# Mutations at the interface of a minibinder with HrcA

The target was the heat-inducible transcription repressor HrcA from Lactobacillales.

Target sequence: MMLTNRQLLILQLIIQLYTETLEPVGSKKLMEVAELPFSSATIRNEMMKLEELGYLEKNHTSSGRVPSNKGYRYYIDNILPRQKQPVALSVRNQIREVFQQSTLEIQDVFRLSADILATLTNYTAISFGPEVKTATLSGFRLVRLNPNQVMAIVVISNGLVENKVYTIPGAIDDSDLEKVVRIINDELIGVPLDIVAKRLKTDLPILMNRYMNSQIQIVKVIQEMMNRFENDRMHVAGRRYLLNYFDHHANVDQLKGIYQLMDDQSKLHQLVTNDHQDIQIRLGSEMDHPLLGDFSLVTASYETPNQDTGMIALLGPKNMPYSNVLSIVKGLREELATTIEDYYRNL

Starting binder: MSRLEKISKIARKFLRLFSKLSGDLDDDVVSAIRRKFGRLIFYLLFYPDPGSTNADKRRKKIDSLEAKLRGAAPDNSELQEEVDELIEELREI

The predicted pose of the binder on its target:
Amino acid sequence: MMLTNRQLLILQLIIQLYTETLEPVGSKKLMEVAELPFSSATIRNEMMKLEELGYLEKNHTSSGRVPSNKGYRYYIDNILPRQKQPVALSVRNQIREVFQQSTLEIQDVFRLSADILATLTNYTAISFGPEVKTATLSGFRLVRLNPNQVMAIVVISNGLVENKVYTIPGAIDDSDLEKVVRIINDELIGVPLDIVAKRLKTDLPILMNRYMNSQIQIVKVIQEMMNRFENDRMHVAGRRYLLNYFDHHANVDQLKGIYQLMDDQSKLHQLVTNDHQDIQIRLGSEMDHPLLGDFSLVTASYETPNQDTGMIALLGPKNMPYSNVLSIVKGLREELATTIEDYYRNL
Amino acid sequence: MSRLEKISKIARKFLRLFSKLSGDLDDDVVSAIRRKFGRLIFYLLFYPDPGSTNADKRRKKIDSLEAKLRGAAPDNSELQEEVDELIEELREI
């Protein structure tokens, strides 16, 4: 059902005022702020019609109204898209300054996107770097440091790098290490990481034993490094802002449950996954999670030049300033895309 | 000394410097420094002959690592001298 232009304007103004004040909105307040060309009686009648349609709710102790969940959904779907809210130049510059640091690795860009989003909004932000399961091995190297230590270095096709120092038996000489490096690169370069992991558990150890008669834990080294790429995908920032929702009625069990959710990469990934190419906004009951009924989740996907998909997300109250939040999320997604493209161009 | 032996020596110098720095740094900073060094060493091993097409990329990677290391302990003159030595050896490879 389509609202009249007058009803749309009144609903929009009530949501904006409620976001600013967190107090029920009356017709007199609407007239003062908006200088509407309608009588107070006309505004009261339209507010009553919006309440009858389910877009507004009564306050039990006053004549004011607050937006309902249906009112927020209608606003998000029908009013918000018509608003033009460009990113303030100062906000865009803040994002650029962080991403233009010459010392960043690409993993840092993904982590910093959550940090910036949380800083600019004062809500909890989540970032997932692009999926690594479709990535392929680009190279593997070992550098001997001393008789019992090597530095292992792995690079994958999306430009990510990991390195770590490992202790190895002193009986493994440089010739054996060189053979292992050769086998890994000959057999596994260009192979998707999930297949690499499978081969490291099956045929590759057998192949290595033909060339080396000593115990080798290099397979374990490579497996651990592959796991680090997946484990480093998720970043959460601004966890402390969750406390703002519980200051008045501290429910320790609910707060504890939400903090546990923020540490659970698998559940959080399922929650924020967005197969739409546009920004998606989900209200509390729409998220199908018992602890998130009073929250709203804003998600946006982005692609790398290799067509891998990453995500940014923001978890905040249902009454968040959606127009401002969307402009920040859009601005961040744009600067992320530019930064990632520049990084891939300079590989 | 061979190129591989030079790289091994540089890696050992880096790890000694890194152990002195990492105790006072946030985990994110520690990870960033480690990754920059790993990428640089991989690049040096993958492109053993410095051609003109790769010289600029190598220089940028060394400069990026230098900036990160100096920023980690800007007021420690002894560590800054160790960074000087490491970076000089990296630039001579």
């Amino acid at each position: 059902m389509m609202l009249t232009n007058r009803q749309l304007l009144i609903l929009q103004l009530i949501i904006q005022l409620y976001t600013e004040t967190l107090e029920p909105v009356g017709s007199k307040k609407l007239m003062e702020v908006a200088e509407l060309p309608f009588s107070s009686a006309t505004i009261r009648n339209e507010m009553m019609k919006l309440e009858e349609l389910g877009y507004l709710e009564k306050n039990h102790t006053s004549s004011g109204r607050v937006p309902s969940n249906k009112g927020y959904r209608y606003y998000i779907d029908n009013i918000l898209p018509r608003q033009k809210q460009p990113v303030a130049l100062s906000v865009r510059n803040q994002i650029r300054e962080v991403f233009q640091q010459s010392t960043l690795e690409i993993q840092d860009v993904f982590r910093l996107s959550a940090d910036i989003l949380a800083t600019l909004t004062n809500y909890t932000a989540i970032s997932f770097g692009p999926e690594v399961k479709t990535a392929t091995l680009s190279g593997f190297r070992l550098v001997r440091l001393n008789p019992n230590q090597v530095m292992a270095i792995v690079v994958i096709s999306n430009g990510l790098v990991e390195n770590k120092v490992y202790t190895i038996p002193g009986a493994i000489d440089d010739s054996d290490l060189e053979k292992v490096v050769r086998i890994i690169n000959d057999e596994l370069i260009g192979v998707p990481l999930d297949i690499v992991a499978k081969r490291l558990k099956t045929d590759l150890p057998i192949l290595m034993n033909r060339y080396m008669n000593s115990q080798i834990q290099i397979v374990k080294v490579i497996q651990e490094m592959m796991n680090r790429f997946e484990n480093d995908r998720m970043h959460v920032a601004g966890r402390r802002y969750l406390l703002n929702y519980f200051d008045h009625h501290a429910n320790v069990d609910q707060l504890k449950g939400i903090y546990q959710l923020m540490d659970d990469q698998s559940k959080l990934h399922q929650l924020v996954t967005n197969d739409h190419q546009d920004i998606q906004i989900r209200l509390g009951s729409e998220m199908d999670h018992p602890l998130l009924g009073d929250f709203s989740l804003v998600t946006a996907s982005y692609e790398t030049p290799n067509q891998d998909t990453g995500m940014i997300a923001l978890l905040g109250p249902k009454n968040m300033p959606y127009s401002n939040v969307l402009s920040i999320v859009k601005g961040l997604r744009e600067e992320l895309a530019t930064t990632i493209e520049d990084y891939y161009r300079n590989l | 000394m061979s190129r591989l032996e030079k790289i091994s020596k540089i890696a050992r110098k880096f790890l000694r410097l890194f152990s002195k720095l990492s105790g006072d740094l946030d985990d994110d900073v520690v990870s960033a420094i480690r990754r920059k060094f790993g990428r640089l060493i991989f690049y040096l091993l993958f492109y053993p002959d410095p051609g003109s097409t790769n010289a600029d990329k190598r220089r940028k990677k060394i400069d990026s690592l230098e900036a990160k290391l100096r920023g980690a302990a800007p007021d420690n003159s002894e560590l800054q001298e160790e960074v000087d030595e490491l970076i000089e050896e990296l630039r001579e490879i």

All structures and outcomes here reflect a computational prediction of the interface, not a laboratory measurement.

## Helix 2 and its flanking helices

The first variant carried histidine in place of Lys36 and tyrosine in place of Gly38, both on binder helix 2, and scored far below its parent, the starting design. No reliable binding mode emerged. Lys36 had formed a salt bridge with target Glu105, while Gly38 lay near target Ile153, Val161 and Asn163, where a large ring may not have fitted.

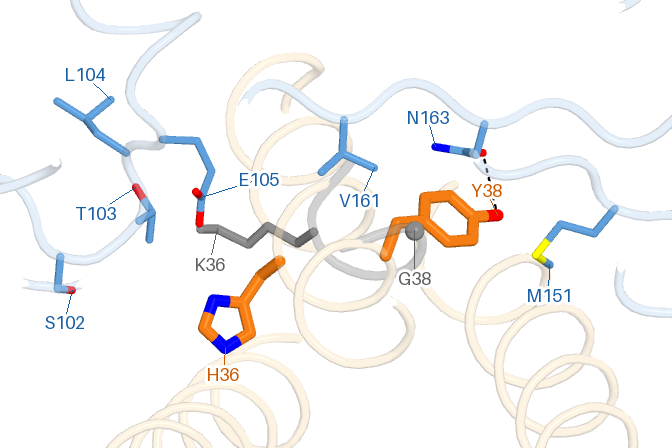
Histidine in place of Lys36 and tyrosine in place of Gly38 near target Glu105 and Asn163, with old side chains gray, new ones orange and target residues blue. Dashes in these pictures mark polar contacts in a single prediction; the description keeps to bonds found in a majority of the models.

With valine in place of Ala11 (helix 1), methionine in place of Lys36 and arginine in place of Lys68 (helix 3), predicted affinity was higher, and this variant became the parent. Val11 rested against target Leu145 and Met151, plausibly covering more hydrophobic surface than alanine. Met36 stayed against target Thr103 and Glu105 without lysine's polar bonds, and Arg68 added a hydrogen bond to Thr103. The individual contributions were not separable.

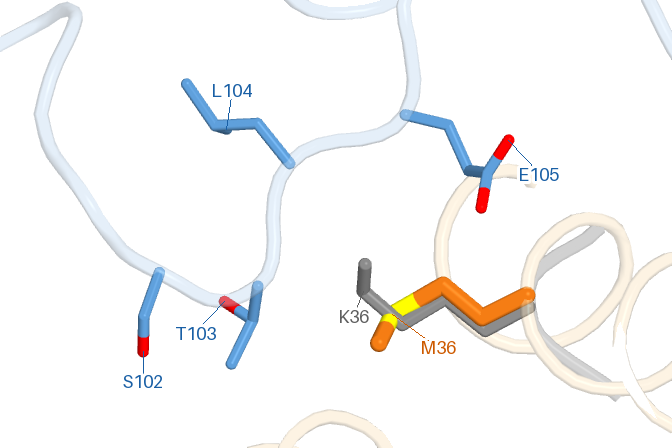
Methionine in place of Lys36, with target Thr103 and Glu105.

## Helix 1 and the strand around target Leu145

Glutamate in place of Arg12, together with isoleucine in place of Leu45 on helix 2, gave much lower predicted affinity. Arg12 had lain against target Leu145 and hydrogen-bonded to its backbone, whereas the shorter glutamate hardly reached it. Ile45 preserved contact with target Arg141, making position 12 the likelier cause.

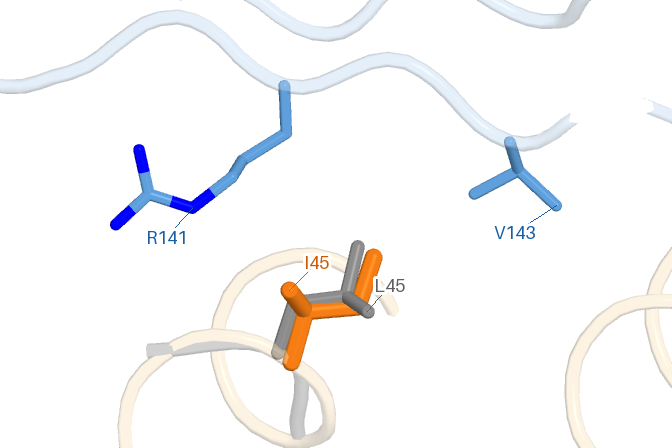
Isoleucine in place of Leu45, with target Arg141 and Val143.

A variant with tyrosine in place of Ile7, threonine in place of Ser8 and tyrosine in place of Lys61 (helix 3) scored far below the parent. Thr8 retained the hydrogen bond to the backbone of target Arg144, and Tyr61 only grazed target Glu105. Contacts between position 7 and target Val143, and between Phe42 and target Arg141, disappeared, which may explain the drop.

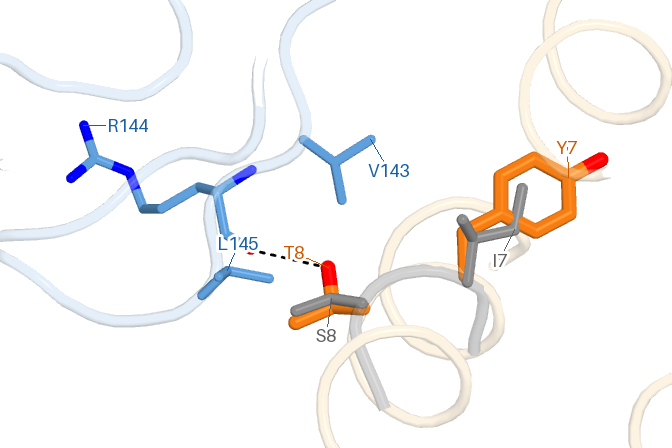
Threonine in place of Ser8 and tyrosine in place of Ile7, with target Val143 through Leu145.

Predicted affinity was lower with leucine in place of Arg12 and lysine in place of Ala32 (helix 2). Leu12 still met target Leu145, but its nonpolar side chain could not supply the hydrogen bond. A new salt bridge from Lys32 to target Asp108 apparently did not offset this and packing lost elsewhere.

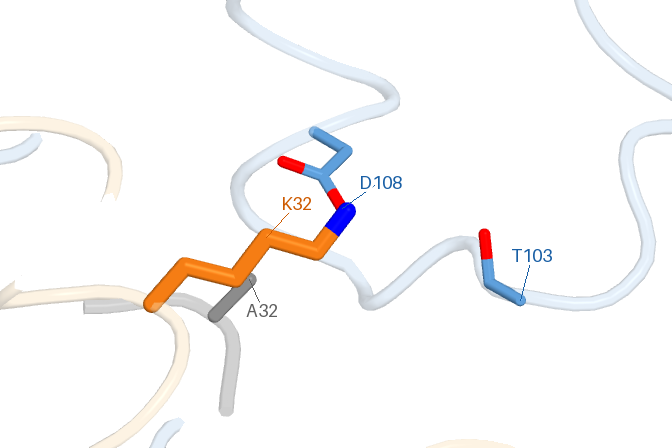
Lysine in place of Ala32, with target Thr103 and Asp108.

Histidine in place of Val11 and tryptophan in place of Arg12 put the design far below the parent. The complex could not be modelled with confidence; two adjacent rings may have crowded the surface around target Leu145 and Met151.

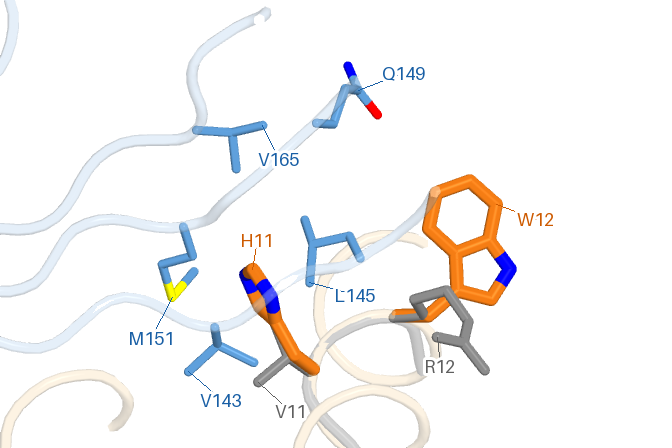
Histidine in place of Val11 and tryptophan in place of Arg12, overlaid on the parent's pose near target Leu145 and Met151.

Combining tryptophan in place of Arg12, glutamate in place of Asp28 (helix 2) and tyrosine in place of Lys57 (helix 3) lowered predicted affinity. Trp12 kept both the packing and the hydrogen bond at target Leu145. The cost may instead have come from losing Asp28's salt bridge to target Arg111 or Lys57's hydrogen bond to the backbone of target Leu347.

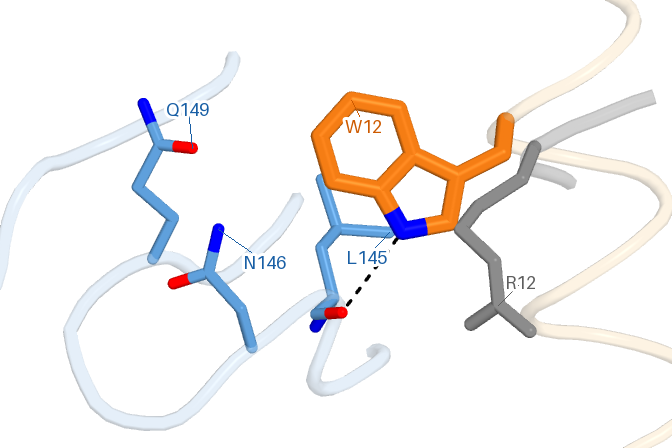
Tryptophan in place of Arg12, with target Leu145, Asn146 and Gln149.

## Helix 2 and the target's charged surface

The variant bearing valine in place of Leu15 (helix 1), alanine in place of Arg34 and leucine in place of Phe42 scored far below the parent. Its placement on the target was uncertain. In the parent, Leu15 had touched target Val165, Arg34 had paired with target Glu162, and Phe42 had covered target Gly139, Arg141, Ile153 and Val155. Shrinking all three probably removed too much interface.

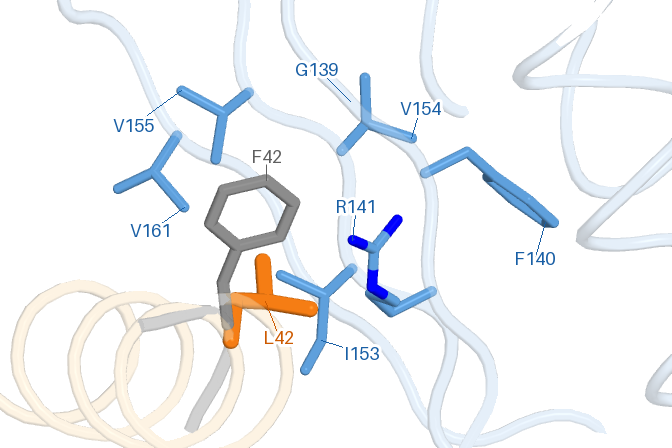
Leucine in place of Phe42, overlaid on the parent's pose near target Arg141, Ile153 and Val155.

Predicted affinity fell sharply with leucine in place of Arg39 and serine in place of Arg68. Leucine could not reproduce arginine's salt bridge to target Glu105 or its hydrogen bonds to target Tyr343 and the Gly159 backbone. Ser68 scarcely reached target Thr103. Binder Arg35 also lost its salt bridges to target Glu162 and Asp232, suggesting a wider disturbance.

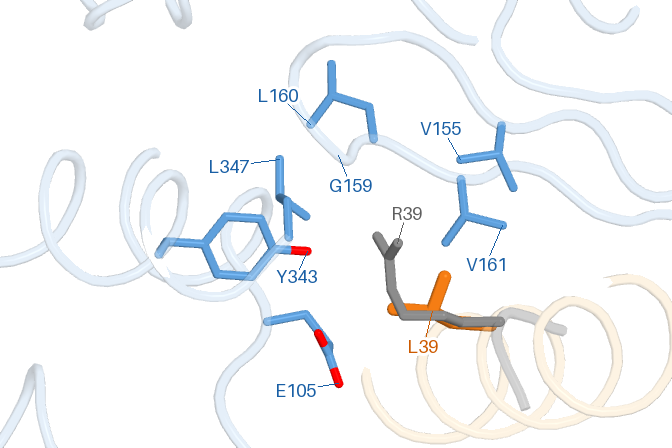
Leucine in place of Arg39, with target Glu105, Gly159 and Tyr343.

Tyrosine in place of Arg35 and glutamine in place of Met36 yielded much lower predicted affinity. No dependable arrangement of the complex was found. Removing the positive charge that had paired with target Glu162 and Asp232 was a plausible cause.

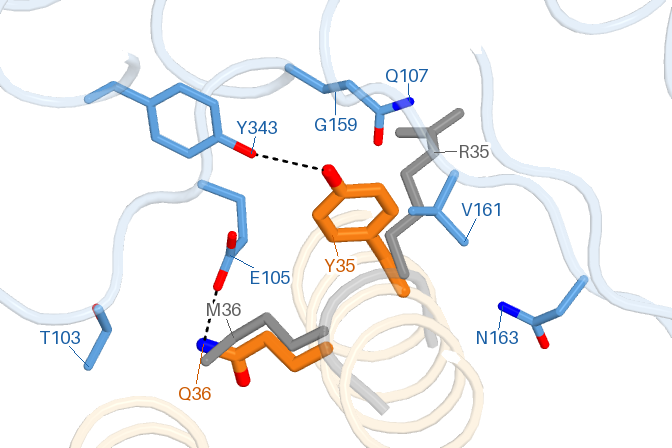
Tyrosine in place of Arg35 and glutamine in place of Met36, with target Thr103, Glu105 and Gln107.

With serine in place of Asp28 and threonine in place of Arg68, the design scored about level with the parent, which was retained. Ser28 still touched target Arg111 without the salt bridge, and Thr68 maintained a hydrogen bond to target Thr103. Neither charge appeared essential.

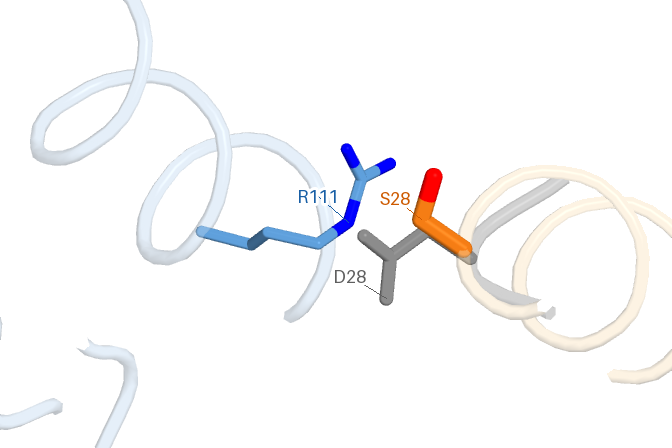
Serine in place of Asp28, with target Arg111.

Glutamate in place of Lys9 (helix 1), glycine in place of Ala32 and tyrosine in place of Arg35 together scored far below the parent. Position 9 made no lasting target contact, and position 32 only a marginal one. Tyr35 hydrogen-bonded to target Asp232 but lacked both salt bridges, again suggesting that this acidic patch favored a cation.

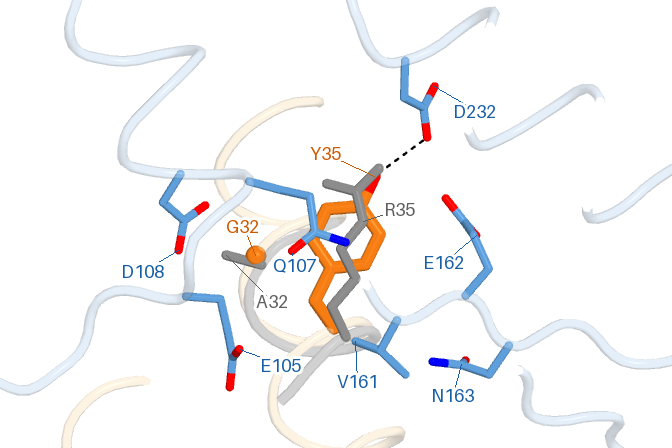
Tyrosine in place of Arg35 and glycine in place of Ala32, with target Asp108, Glu162 and Asp232.

## The middle of helix 2 and the interface rim

Predicted affinity was higher with leucine in place of Phe37 and alanine in place of Gly38, and this variant became the parent. Position 37 had no persistent target contact before or after. Ala38 settled against target Ile153 and Asn163, and binder Arg34 gained a hydrogen bond to Asn163, although helix 1 lost some packing. The added methyl may have filled a gap too small for tyrosine and steadied the helix, but it was not tested alone.

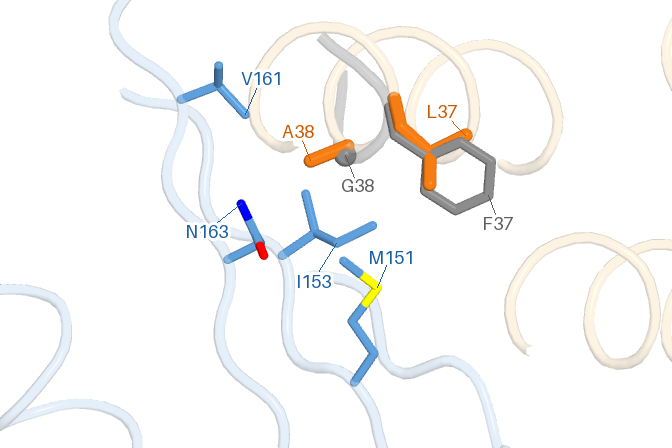
Alanine in place of Gly38 and leucine in place of Phe37, with target Met151, Ile153 and Asn163.

Glycine in place of Ala32, methionine in place of Leu45 and asparagine in place of Ser64 (helix 3) left predicted affinity essentially unchanged. Met45 reached target Val143 as well as Arg141, and Asn64 met target Thr103, while Gly32 largely lost contact with target Asp108. The added contacts brought no net benefit, and the parent was kept.

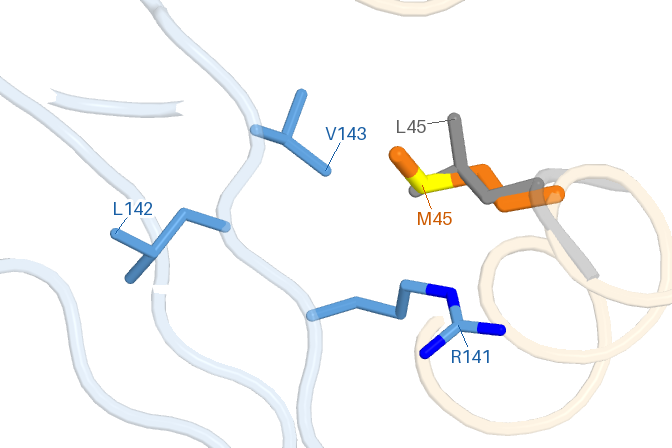
Methionine in place of Leu45, with target Arg141 and Val143.

A variant with glycine in place of Ala32, arginine in place of Lys60 (helix 3) and proline in place of Ser77 (helix 4) scored on a par with the parent and was not adopted. Positions 60 and 77 did not steadily engage the target, and the weakened contact between position 32 and target Asp108 seemed to matter little.

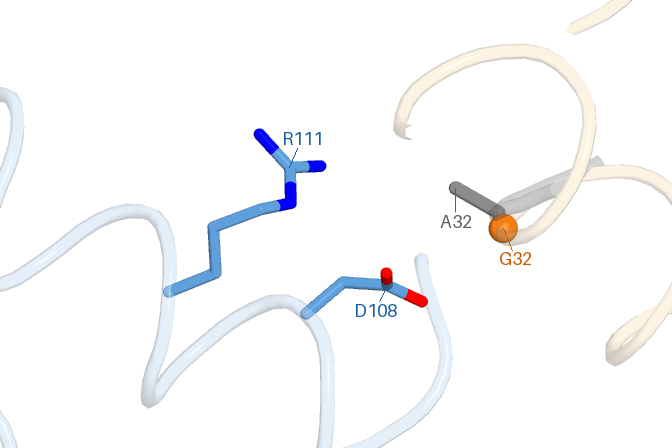
Glycine in place of Ala32, with target Asp108 and Arg111.

Predicted affinity held about steady with glutamate in place of Phe46 (helix 2) and alanine in place of Glu81 (helix 4), so the parent remained. Glu46 exchanged aromatic packing against target Arg141 for a salt bridge, apparently an even trade. Position 81 lay outside the interface.

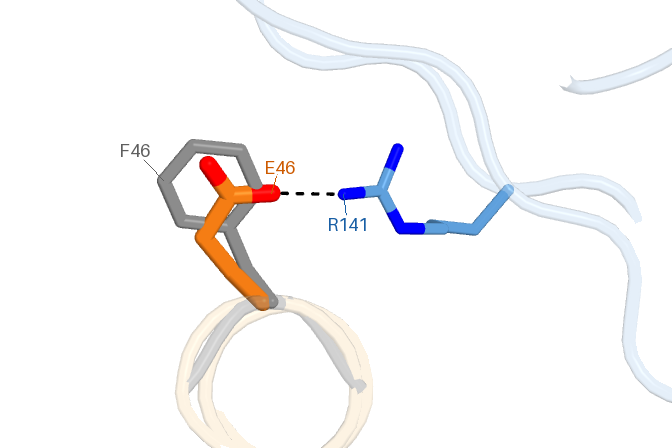
Glutamate in place of Phe46, with target Arg141.

Isoleucine in place of Arg12 and leucine in place of Lys57 brought the design below the parent. Ile12 still touched target Leu145, but the hydrogen bonds to the target backbone at Leu145 and Leu347 were both gone. Nonpolar contact seemingly could not replace them.

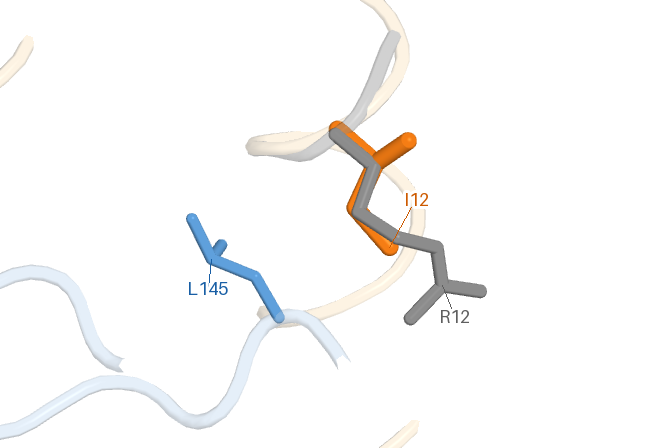
Isoleucine in place of Arg12, with target Leu145.

## The whole interface

The best design carried Val11, Met36, Leu37, Ala38 and Arg68. Its predicted affinity was far higher than that of the starting binder, and its interface was modelled with confidence.

Final binder: MSRLEKISKIVRKFLRLFSKLSGDLDDDVVSAIRRMLARLIFYLLFYPDPGSTNADKRRKKIDSLEARLRGAAPDNSELQEEVDELIEELREI

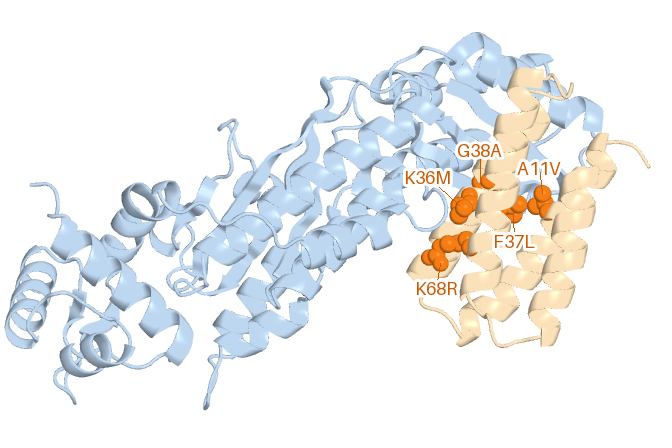
The final complex, with the target pale blue, the binder pale orange and side chains that differ from the start as orange spheres.

The predictions favored arginines at binder positions 35 and 39, the first facing target Asp108, Glu162 and Asp232, the second target Glu105, Gly159 and Tyr343. Against the target's strands, they favored small or moderate nonpolar side chains such as Ala38 and Val11, alongside the retained Ile7, Leu15 and Phe42. Long hydrogen-bond donors, Arg12 and Lys57, suited the target backbone at Leu145 and Leu347. Binder positions 28, 32, 45, 46 and 68 tolerated some substitutions.

The predictions disfavored variants that placed rings at binder positions 7, 11 or 38, neutralized 35 or 39, removed the donors at 12 and 57, or shrank 15, 34 and 42 together. Because every variant combined mutations, these preferences at individual positions remain inferences.